Designing a nanobody against holo-[acyl-carrier-protein] synthase

Target, bacterial holo-[acyl-carrier-protein] synthase: MKAWTTMIIGIGTDIIEIERIAKSHRQYGNKFLTRIFTQEEIRYAMAKKNPYPSLAVRFAAKEALIKATREGKFHNFDWLEAAIDTQNNGVPHFRFQNALARFLENATVHVSLSHSQHYAAATVVIEKI

Starting nanobody, numbered sequentially along its chain: EVQLQASGGGLVQAGGSLRLSCAASGSISRIMTMAWYRQSPGKERELVAKSGILSSTYADSVKGRFTISNDAAKNTVDLQMNSLKPEDTAVYYCNALVRLAPPDDLAIADVWGQGTQVTVSS

A model of the two together, with the target as the first chain:
Amino acid sequence: MKAWTTMIIGIGTDIIEIERIAKSHRQYGNKFLTRIFTQEEIRYAMAKKNPYPSLAVRFAAKEALIKATREGKFHNFDWLEAAIDTQNNGVPHFRFQNALARFLENATVHVSLSHSQHYAAATVVIEKI
Amino acid sequence: EVQLQASGGGLVQAGGSLRLSCAASGSISRIMTMAWYRQSPGKERELVAKSGILSSTYADSVKGRFTISNDAAKNTVDLQMNSLKPEDTAVYYCNALVRLAPPDDLAIADVWGQGTQVTVSS
Repeated sequence: MKAWTTMIIGIGTDIIEIERIAKSHRQYGNKFLTRIFTQEEIRYAMAKKNPYPSLAVRFAAKEALIKATREGKFHNFDWLEAAIDTQNNGVPHFRFQNALARFLENATVHVSLSHSQHYAAATVVIEKI
Repeated sequence: EVQLQASGGGLVQAGGSLRLSCAASGSISRIMTMAWYRQSPGKERELVAKSGILSSTYADSVKGRFTISNDAAKNTVDLQMNSLKPEDTAVYYCNALVRLAPPDDLAIADVWGQGTQVTVSS
């Protein structure tokens, strides 16, 4: 069997202080959350005792995705077009909508999330067949 | 801090064309996306087209007839509207999603331009 050849076409990483997410939520309320996170992402995070590590890694994941695909002067994604979905085994993956889904239809997007007590980080790798 | 100026509206016969232009000024490096919305009398404001750096999103009702394009040198986002129908009559609004200035730069806000009337006669 011949293996398909893939190429990495982008990589991005982002690190953020979890407290900055918490502070922004306190200051701007629900509008902060609903501009950045899908309803499914909000429900997932808010079910936890402390939602902010989960929100912070998702914020970092979207920043890393932008960096992995970023070109030109304007930021290129509505953040609601991407969401982190956690499979039954707890492994995160991206789910995409609209223009972003069409752009990525022939690519595989890998994401890895991590946080400590104070920081959240995400790395995104984009491969194309 | 980001300001949007929309232009190009007017009256046109069915089957005709118009080009809307939206010029952004101010802290344009904080702009994440730009889009065109429209609102017909008695209806909710709806997305018409959203500009992406790699590809664009269109409402089903305008696919194949409308084209959104940007000009990074002029900081403009244009909407070319072809094969116009009376149903396209609406006030058209330019929109940007903008990250706030530090230290609040995790937050995102909408910025709206003034509406421009498009009227398509039979």

All structures and binding outcomes here are computed predictions, not laboratory measurements.

1. Q: What happens when the binder's CDR2 takes isoleucine 53 to histidine and leucine 54 to serine? A: The modelled interface deteriorates, so the starting design remains the template, the best design so far. Ile53 originally rests against target Asn76, and Leu54 against target Phe103. The variant has no reliable pose, so the loss of hydrophobic surface is only a possible explanation.

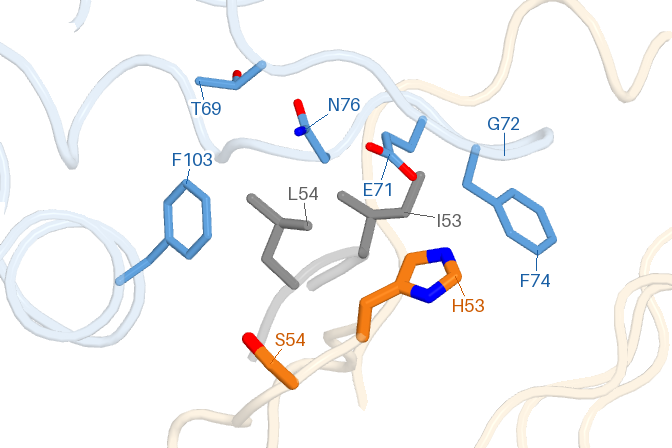
Isoleucine 53 to histidine and leucine 54 to serine, overlaid on the earlier pose near target Asn76 and Phe103, with old side chains gray, new ones orange and target residues blue. Here and below, any dashes link polar atoms that lie close in one sampled model; the text counts only contacts that most of the models share.

2. Q: What about leucine 54 to glycine and threonine 57 to asparagine, both in CDR2? A: The modelled interface improves greatly, and this becomes the template. Thr57 only grazes the target, whereas Asn57 hydrogen-bonds to target Glu81, Arg102 and the Ala99 backbone and lies against Asn98. An amide both donates and accepts hydrogen bonds, which plausibly suits this mixed-charge patch. Gly54 largely gives up target Phe103, but binder Ile53 now reaches it and target Leu100. Either substitution may contribute.

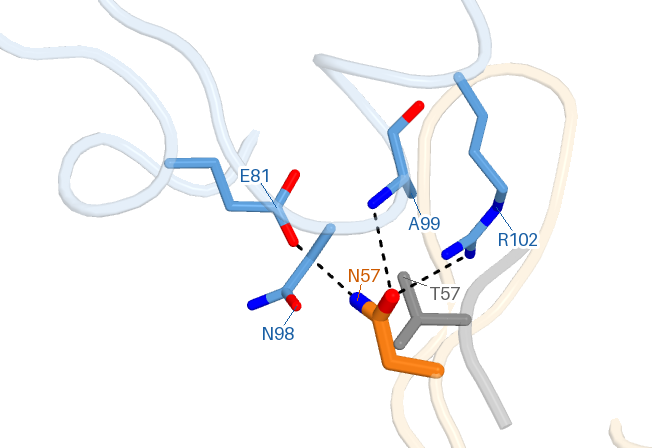
Threonine 57 to asparagine, with target Glu81, Asn98, Ala99 and Arg102.

3. Q: How does the template respond to serine 55 to methionine in CDR2, with leucine 97 to lysine and leucine 100 to isoleucine in CDR3? A: The modelled interface deteriorates sharply, and all are discarded. In the template, Ser55 hydrogen-bonds to target Arg102, while binder Leu97 and Leu100 touch target Arg35 and Tyr28 respectively. Methionine lacks the hydroxyl, and lysine could repel Arg35, but without a trustworthy pose these remain guesses.

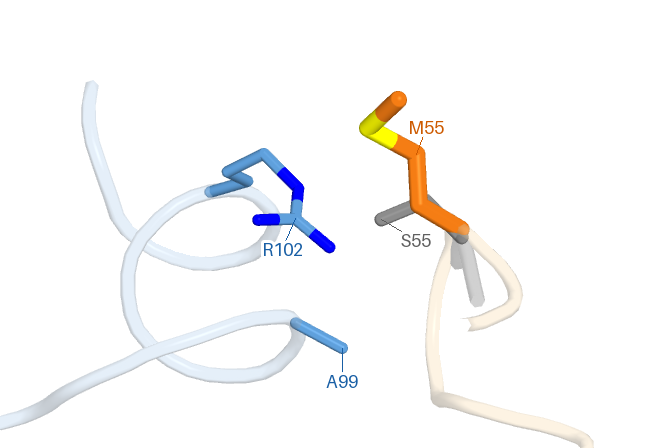
Serine 55 to methionine, with target Ala99 and Arg102.

4. Q: What follows from asparagine 57 to threonine, with leucine 100 to proline and isoleucine 108 to threonine in CDR3? A: A large deterioration of the modelled interface leaves the template unchanged. The pose shifts, and Thr57 keeps none of the asparagine's hydrogen bonds. Thr108 loses target Arg35, and Pro100 meets target Ile36 instead of Tyr28. Weakened anchors in both loops may account for the movement.

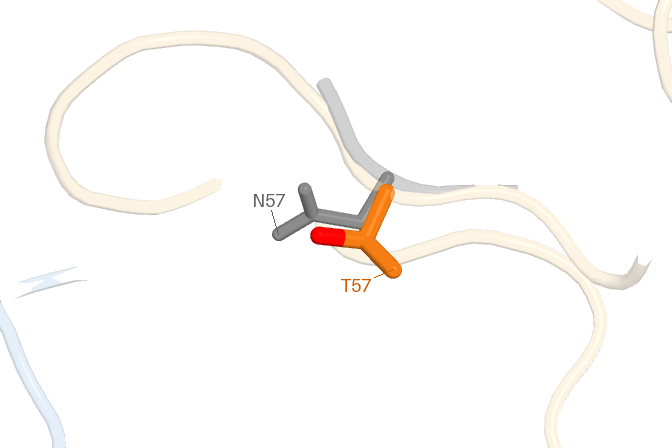
Asparagine 57 to threonine, with the earlier binder laid onto the new pose.

5. Q: And serine 55 to lysine, combined with asparagine 57 to threonine and isoleucine 108 to threonine? A: Again the modelled interface deteriorates severely, and the template stands. No dependable pose emerges. The substitutions replace both side chains that hydrogen-bond to target Arg102, one with a like charge, and shorten the one lying along target Arg35. Any of these could matter.

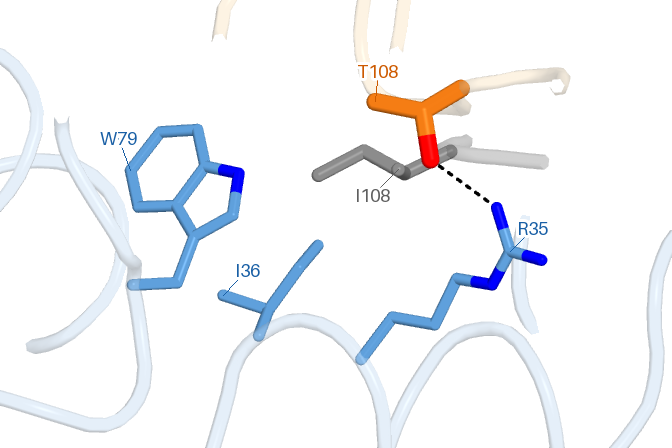
Isoleucine 108 to threonine, with target Arg35, Ile36 and Trp79.

6. Q: What do isoleucine 31 to leucine in CDR1 and serine 56 to tyrosine in CDR2 do? A: The modelled interface deteriorates greatly, so neither is kept. Like the isoleucine, Leu31 only brushes the target loop around His75. Tyr56 loses the backbone hydrogen bond to target Arg102, and binder Thr33 and Met34 leave target Phe77 and Phe74. Losing backbone bonds, including that of binder Ile53 to target Asn76, suggests the loops sit differently.

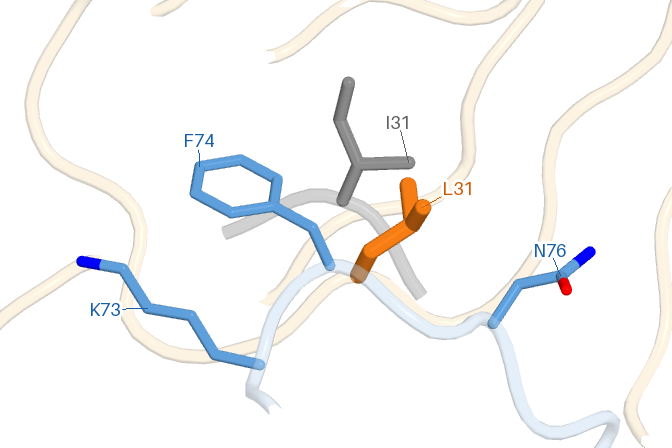
Isoleucine 31 to leucine, with target Lys73, Phe74 and Asn76.

7. Q: What comes of isoleucine 31 to phenylalanine, with aspartate 104 to glycine and leucine 106 to isoleucine in CDR3? A: The modelled interface holds about level, and the template is retained. The pose shifts, with Phe31 making no lasting contact. Gly104 exchanges the aspartate's bond to target Tyr28 for a backbone bond to Arg20. Ile106 leaves target Ile16, Ile21 and Phe59 for Lys23, Ser24 and Tyr28. Gains elsewhere, including a salt bridge from binder Arg30 to target Glu63, may offset the losses.

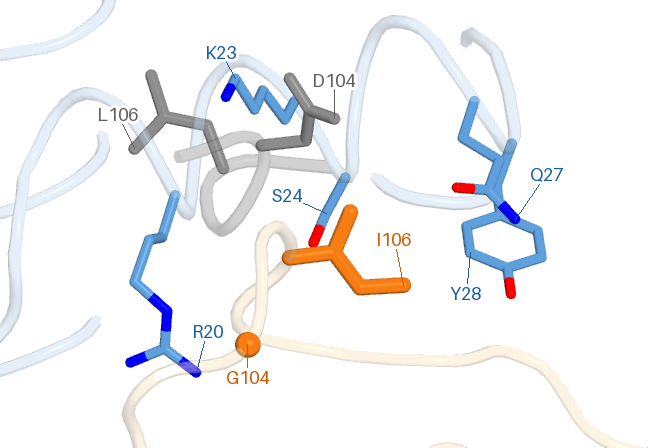
Leucine 106 to isoleucine and aspartate 104 to glycine, with the earlier binder laid onto the new pose near target Arg20, Ser24 and Tyr28.

8. Q: How do leucine 97 to serine and alanine 107 to leucine, both in CDR3, fare? A: The modelled interface improves, giving a new template. Ala107 touches only target Tyr28, while the longer Leu107 also reaches Phe32, a plausible benefit on this aromatic surface. Ser97 gives up the leucine's contact with target Arg35, which gains a hydrogen bond to the backbone of binder Ile108. Binder Leu100 and Asp104 both lose target Tyr28, evidently a tolerable cost.

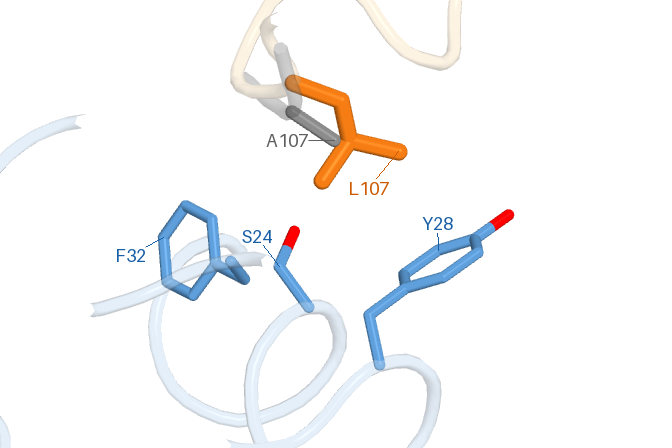
Alanine 107 to leucine, with target Ser24, Tyr28 and Phe32.

9. Q: What if CDR1 takes isoleucine 31 to glutamine and methionine 32 to serine, alongside asparagine 57 to phenylalanine? A: The modelled interface deteriorates, and the template stays. Gln31 moves from target His75 to Ile66. Ser32 loses the methionine's contacts with target Phe74 and Trp79, and its backbone bonds to Asn76 and Phe77. Phe57 cannot reproduce the amide's hydrogen bonds and finds no stable partner. Both loops probably contribute.

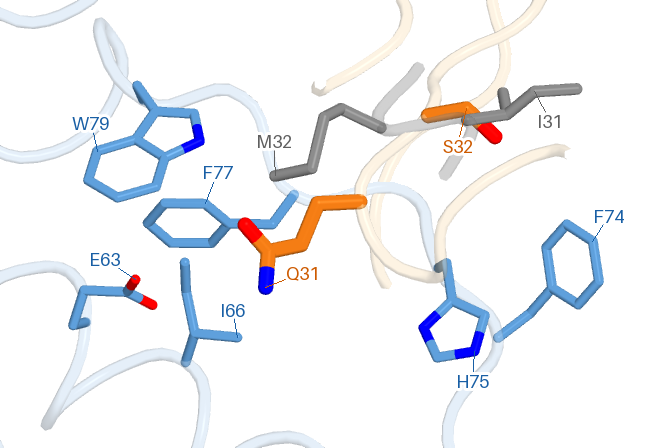
Methionine 32 to serine and isoleucine 31 to glutamine, with target Ile66, Phe74, His75, Phe77 and Trp79.

10. Q: What is the effect of glycine 54 to leucine and asparagine 57 to threonine? A: The modelled interface deteriorates sharply, so Gly54 and Asn57 remain. Leu54 gains contact with target Ala99 and Phe103, but Thr57 loses the network around target Glu81 and Arg102. Binder Ile53 also parts from target Asn76, Leu100 and Phe103. This reversal of round 2 supports that pair without separating its members.

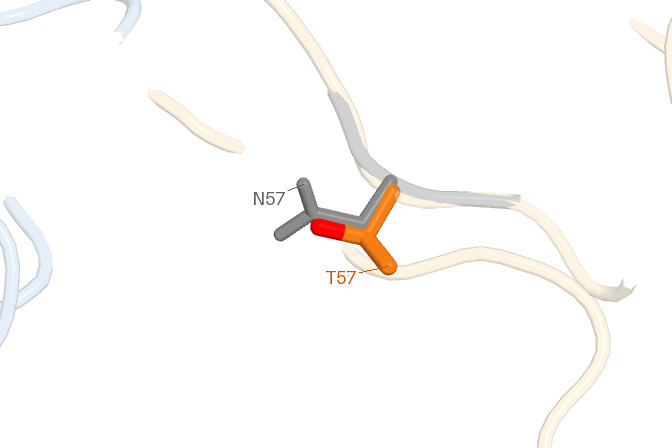
Asparagine 57 to threonine, with the earlier binder laid onto the new pose.

11. Q: What about asparagine 57 to lysine, with aspartate 110 to glutamine in CDR3? A: The pair is dropped, as the modelled interface deteriorates greatly. Lysine could in principle pair with target Glu81, but it makes no lasting contact, perhaps because Arg102 is nearby. Neutral Gln110 forfeits the salt bridge to target Arg35, and binder Lys50 loses its bridge to target Asp78.

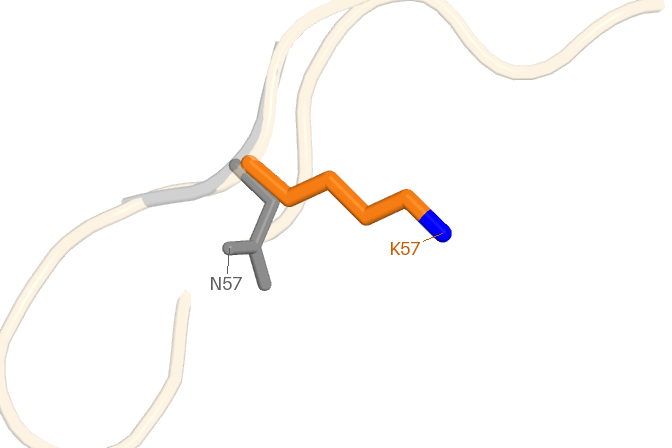
Asparagine 57 to lysine, with the earlier binder laid onto the new pose.

12. Q: What results from methionine 32 to threonine, with leucine 107 to isoleucine and alanine 109 to glutamate in CDR3? A: The modelled interface improves, and all are carried into the template. Thr32 sheds the contacts with target Phe74 and Trp79 but keeps the backbone bonds to Asn76 and Phe77. Ile107 still covers target Tyr28 and Phe32, and binder Asp104 regains Tyr28. Glu109 only skims target Lys31 and Arg35, though its charge may suit them. The contacts single out no cause.

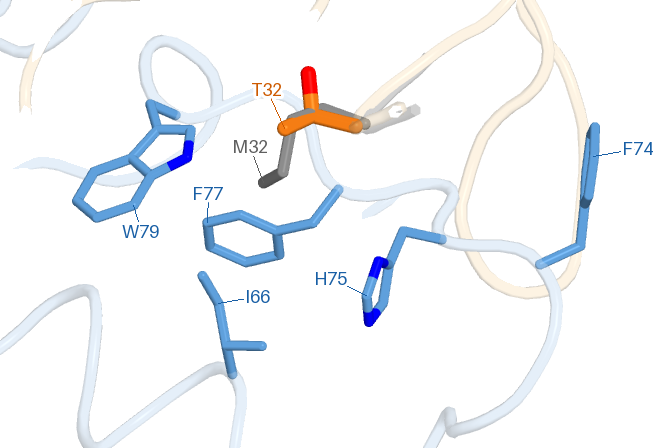
Methionine 32 to threonine, with target Phe74, His75, Phe77 and Trp79.

13. Q: How does the template take isoleucine 53 to arginine, serine 97 to tryptophan and aspartate 110 to tryptophan? A: The modelled interface deteriorates, and none is adopted. Arg53 adds hydrogen bonds to target Thr69 and His75 but leaves Glu71 and Leu100. Trp97 lies against target Asp78, giving up the hydrogen bond that Ser97 makes to Arg35 in this template. Trp110 touches target Arg35 without a salt bridge, although binder Glu109 supplies one. The new contacts apparently fail to repay the losses.

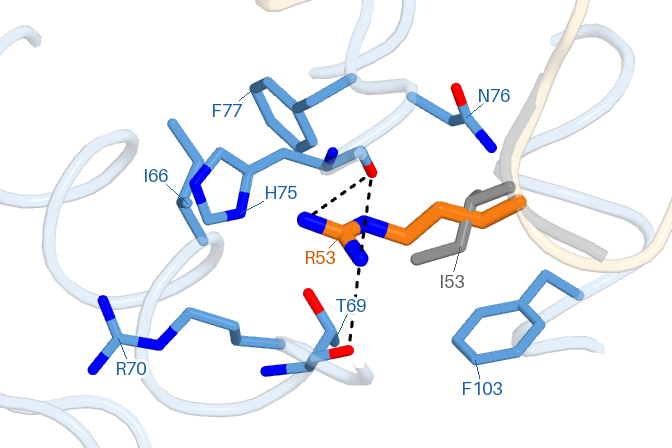
Isoleucine 53 to arginine, with target Thr69, His75, Asn76, Phe77 and Phe103.

14. Q: What do glycine 52 to asparagine and asparagine 57 to glutamate do to CDR2? A: The template is kept, because the modelled interface deteriorates. Asn52 gains a hydrogen bond to target Glu81, which the glycine lacks. Glu57 still touches target Asn98, but loses the amide's bonds and sits close to Glu81, where repulsion is likely. Binder Ile53 also slips off target Glu71 and Leu100.

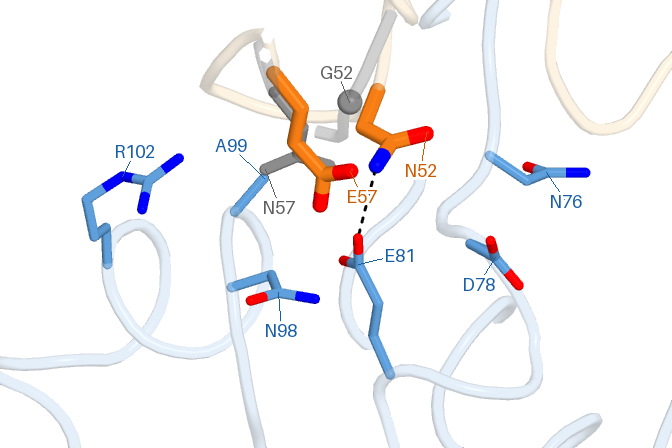
Asparagine 57 to glutamate and glycine 52 to asparagine, with target Glu81, Asn98, Ala99 and Arg102.

15. Q: What follows from isoleucine 31 to glutamate, serine 55 to tyrosine and, in CDR3, arginine 99 to tyrosine? A: The modelled interface deteriorates severely, and the template is unchanged. Ile31 has little contact to lose, but Ser55 bonds to target Arg102 and binder Arg99 forms a salt bridge with target Glu63. Losing that charge or crowding position 55 could be responsible, though no credible pose shows which.

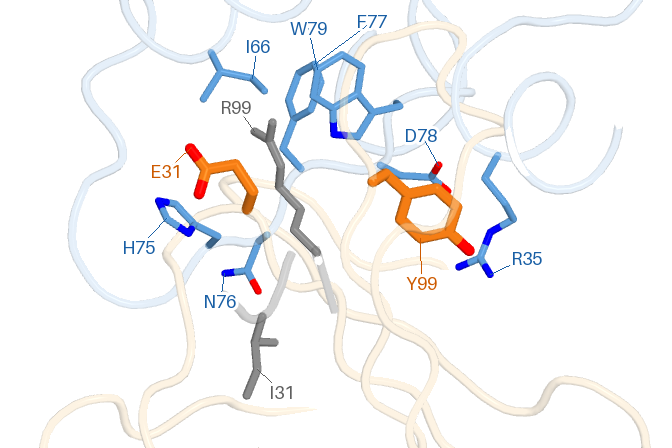
Arginine 99 to tyrosine and isoleucine 31 to glutamate, overlaid on the earlier pose near target Arg35, His75 and Trp79.

16. Q: How do glycine 54 to tyrosine and serine 55 to aspartate compare with the template? A: The modelled interface deteriorates, so both are set aside. Tyr54 reaches target Glu71 and Phe103, and Asp55 turns the hydrogen bond with target Arg102 into a salt bridge. However, binder Ile53 loses target Thr69, Glu71 and Leu100. As in round 10, a large side chain at 54 may displace its neighbour.

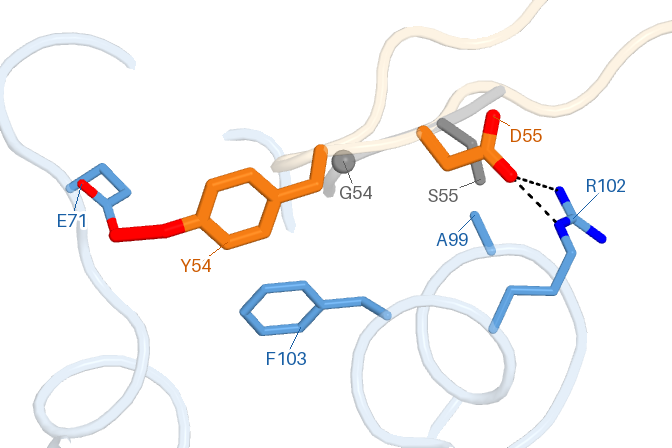
Glycine 54 to tyrosine and serine 55 to aspartate, with target Glu71, Arg102 and Phe103.

17. Q: What about lysine 50 to tyrosine in CDR2, with aspartate 104 to valine? A: A steep deterioration of the modelled interface rules out the pair. Tyr50 cannot keep the salt bridge to target Asp78, and Val104 leaves target Tyr28 for Arg35 and Ile36. Binder Asn57 also loses target Arg102. Since rounds 7 and 8 tolerate losing the bond to Tyr28, the missing lysine is a reasonable suspect.

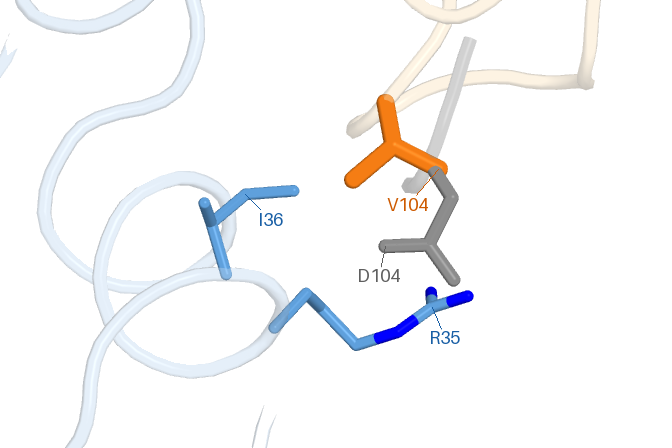
Aspartate 104 to valine, with the earlier binder laid onto the new pose near target Arg35 and Ile36.

18. Q: What happens with aspartate 104 to glutamate and isoleucine 108 to tryptophan? A: The modelled interface deteriorates greatly, and the template stays. Glu104 keeps the hydrogen bond to target Tyr28 but no longer lies against it. Trp108 retains the isoleucine's contacts with target Arg35, Ile36 and Trp79 and adds Phe59. The ring may be too bulky, but the contacts do not explain so large a decline.

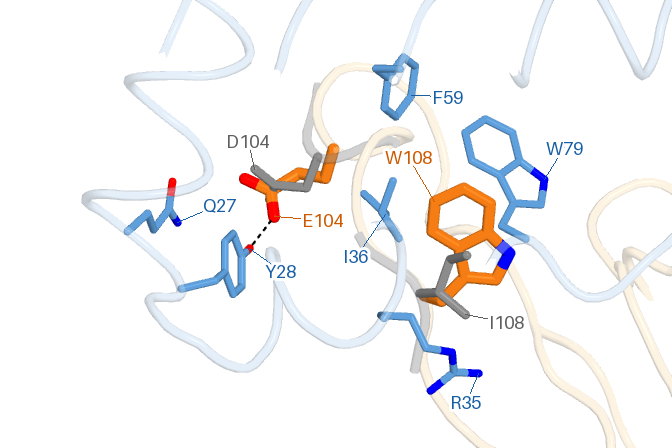
Isoleucine 108 to tryptophan and aspartate 104 to glutamate, with target Tyr28, Arg35, Ile36, Phe59 and Trp79.

The best design is the template from round 12, carrying Thr32, Gly54, Asn57, Ser97, Ile107 and Glu109. Its modelled interface is greatly improved over the start and is predicted with confidence.

Final sequence: EVQLQASGGGLVQAGGSLRLSCAASGSISRITTMAWYRQSPGKERELVAKSGIGSSNYADSVKGRFTISNDAAKNTVDLQMNSLKPEDTAVYYCNASVRLAPPDDLIIEDVWGQGTQVTVSS

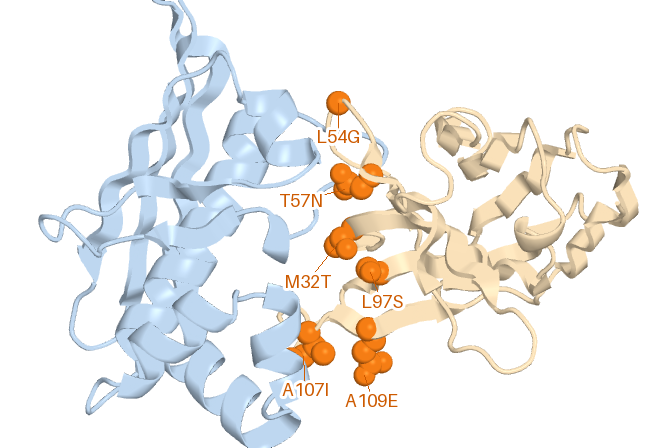
The whole final complex, with the target pale blue, the binder pale orange and side chains that differ from the start as orange spheres.

What does this target want? Substitutions always come in groups here, so advice on single positions is inferred. In the binder's CDR2, the predictions favor asparagine at 57 for target Glu81 and Arg102, a small serine at 55, and lysine at 50 for target Asp78. They favor glycine at 54, apparently leaving Ile53 room to reach target Leu100 and Phe103. In CDR1, they favor threonine at 32 with its backbone bonded to target Asn76 and Phe77.

In CDR3, the predictions favor medium-sized aliphatic side chains at 106 to 108, covering target Ile16, Ile21, Tyr28, Phe32, Ile36 and Phe59, although round 7 shows that 106 can settle elsewhere. Around them, binder Arg99 pairs with target Glu63, Asp105 with target Arg20, and Asp110 with target Arg35.

The predictions disfavor replacing Asn57, adding bulk at 54 to 56, removing the charges at 50, 99 or 110, and putting threonine or tryptophan at 108. They tend to favor side chains that preserve their neighbours' contacts over larger ones that merely add their own.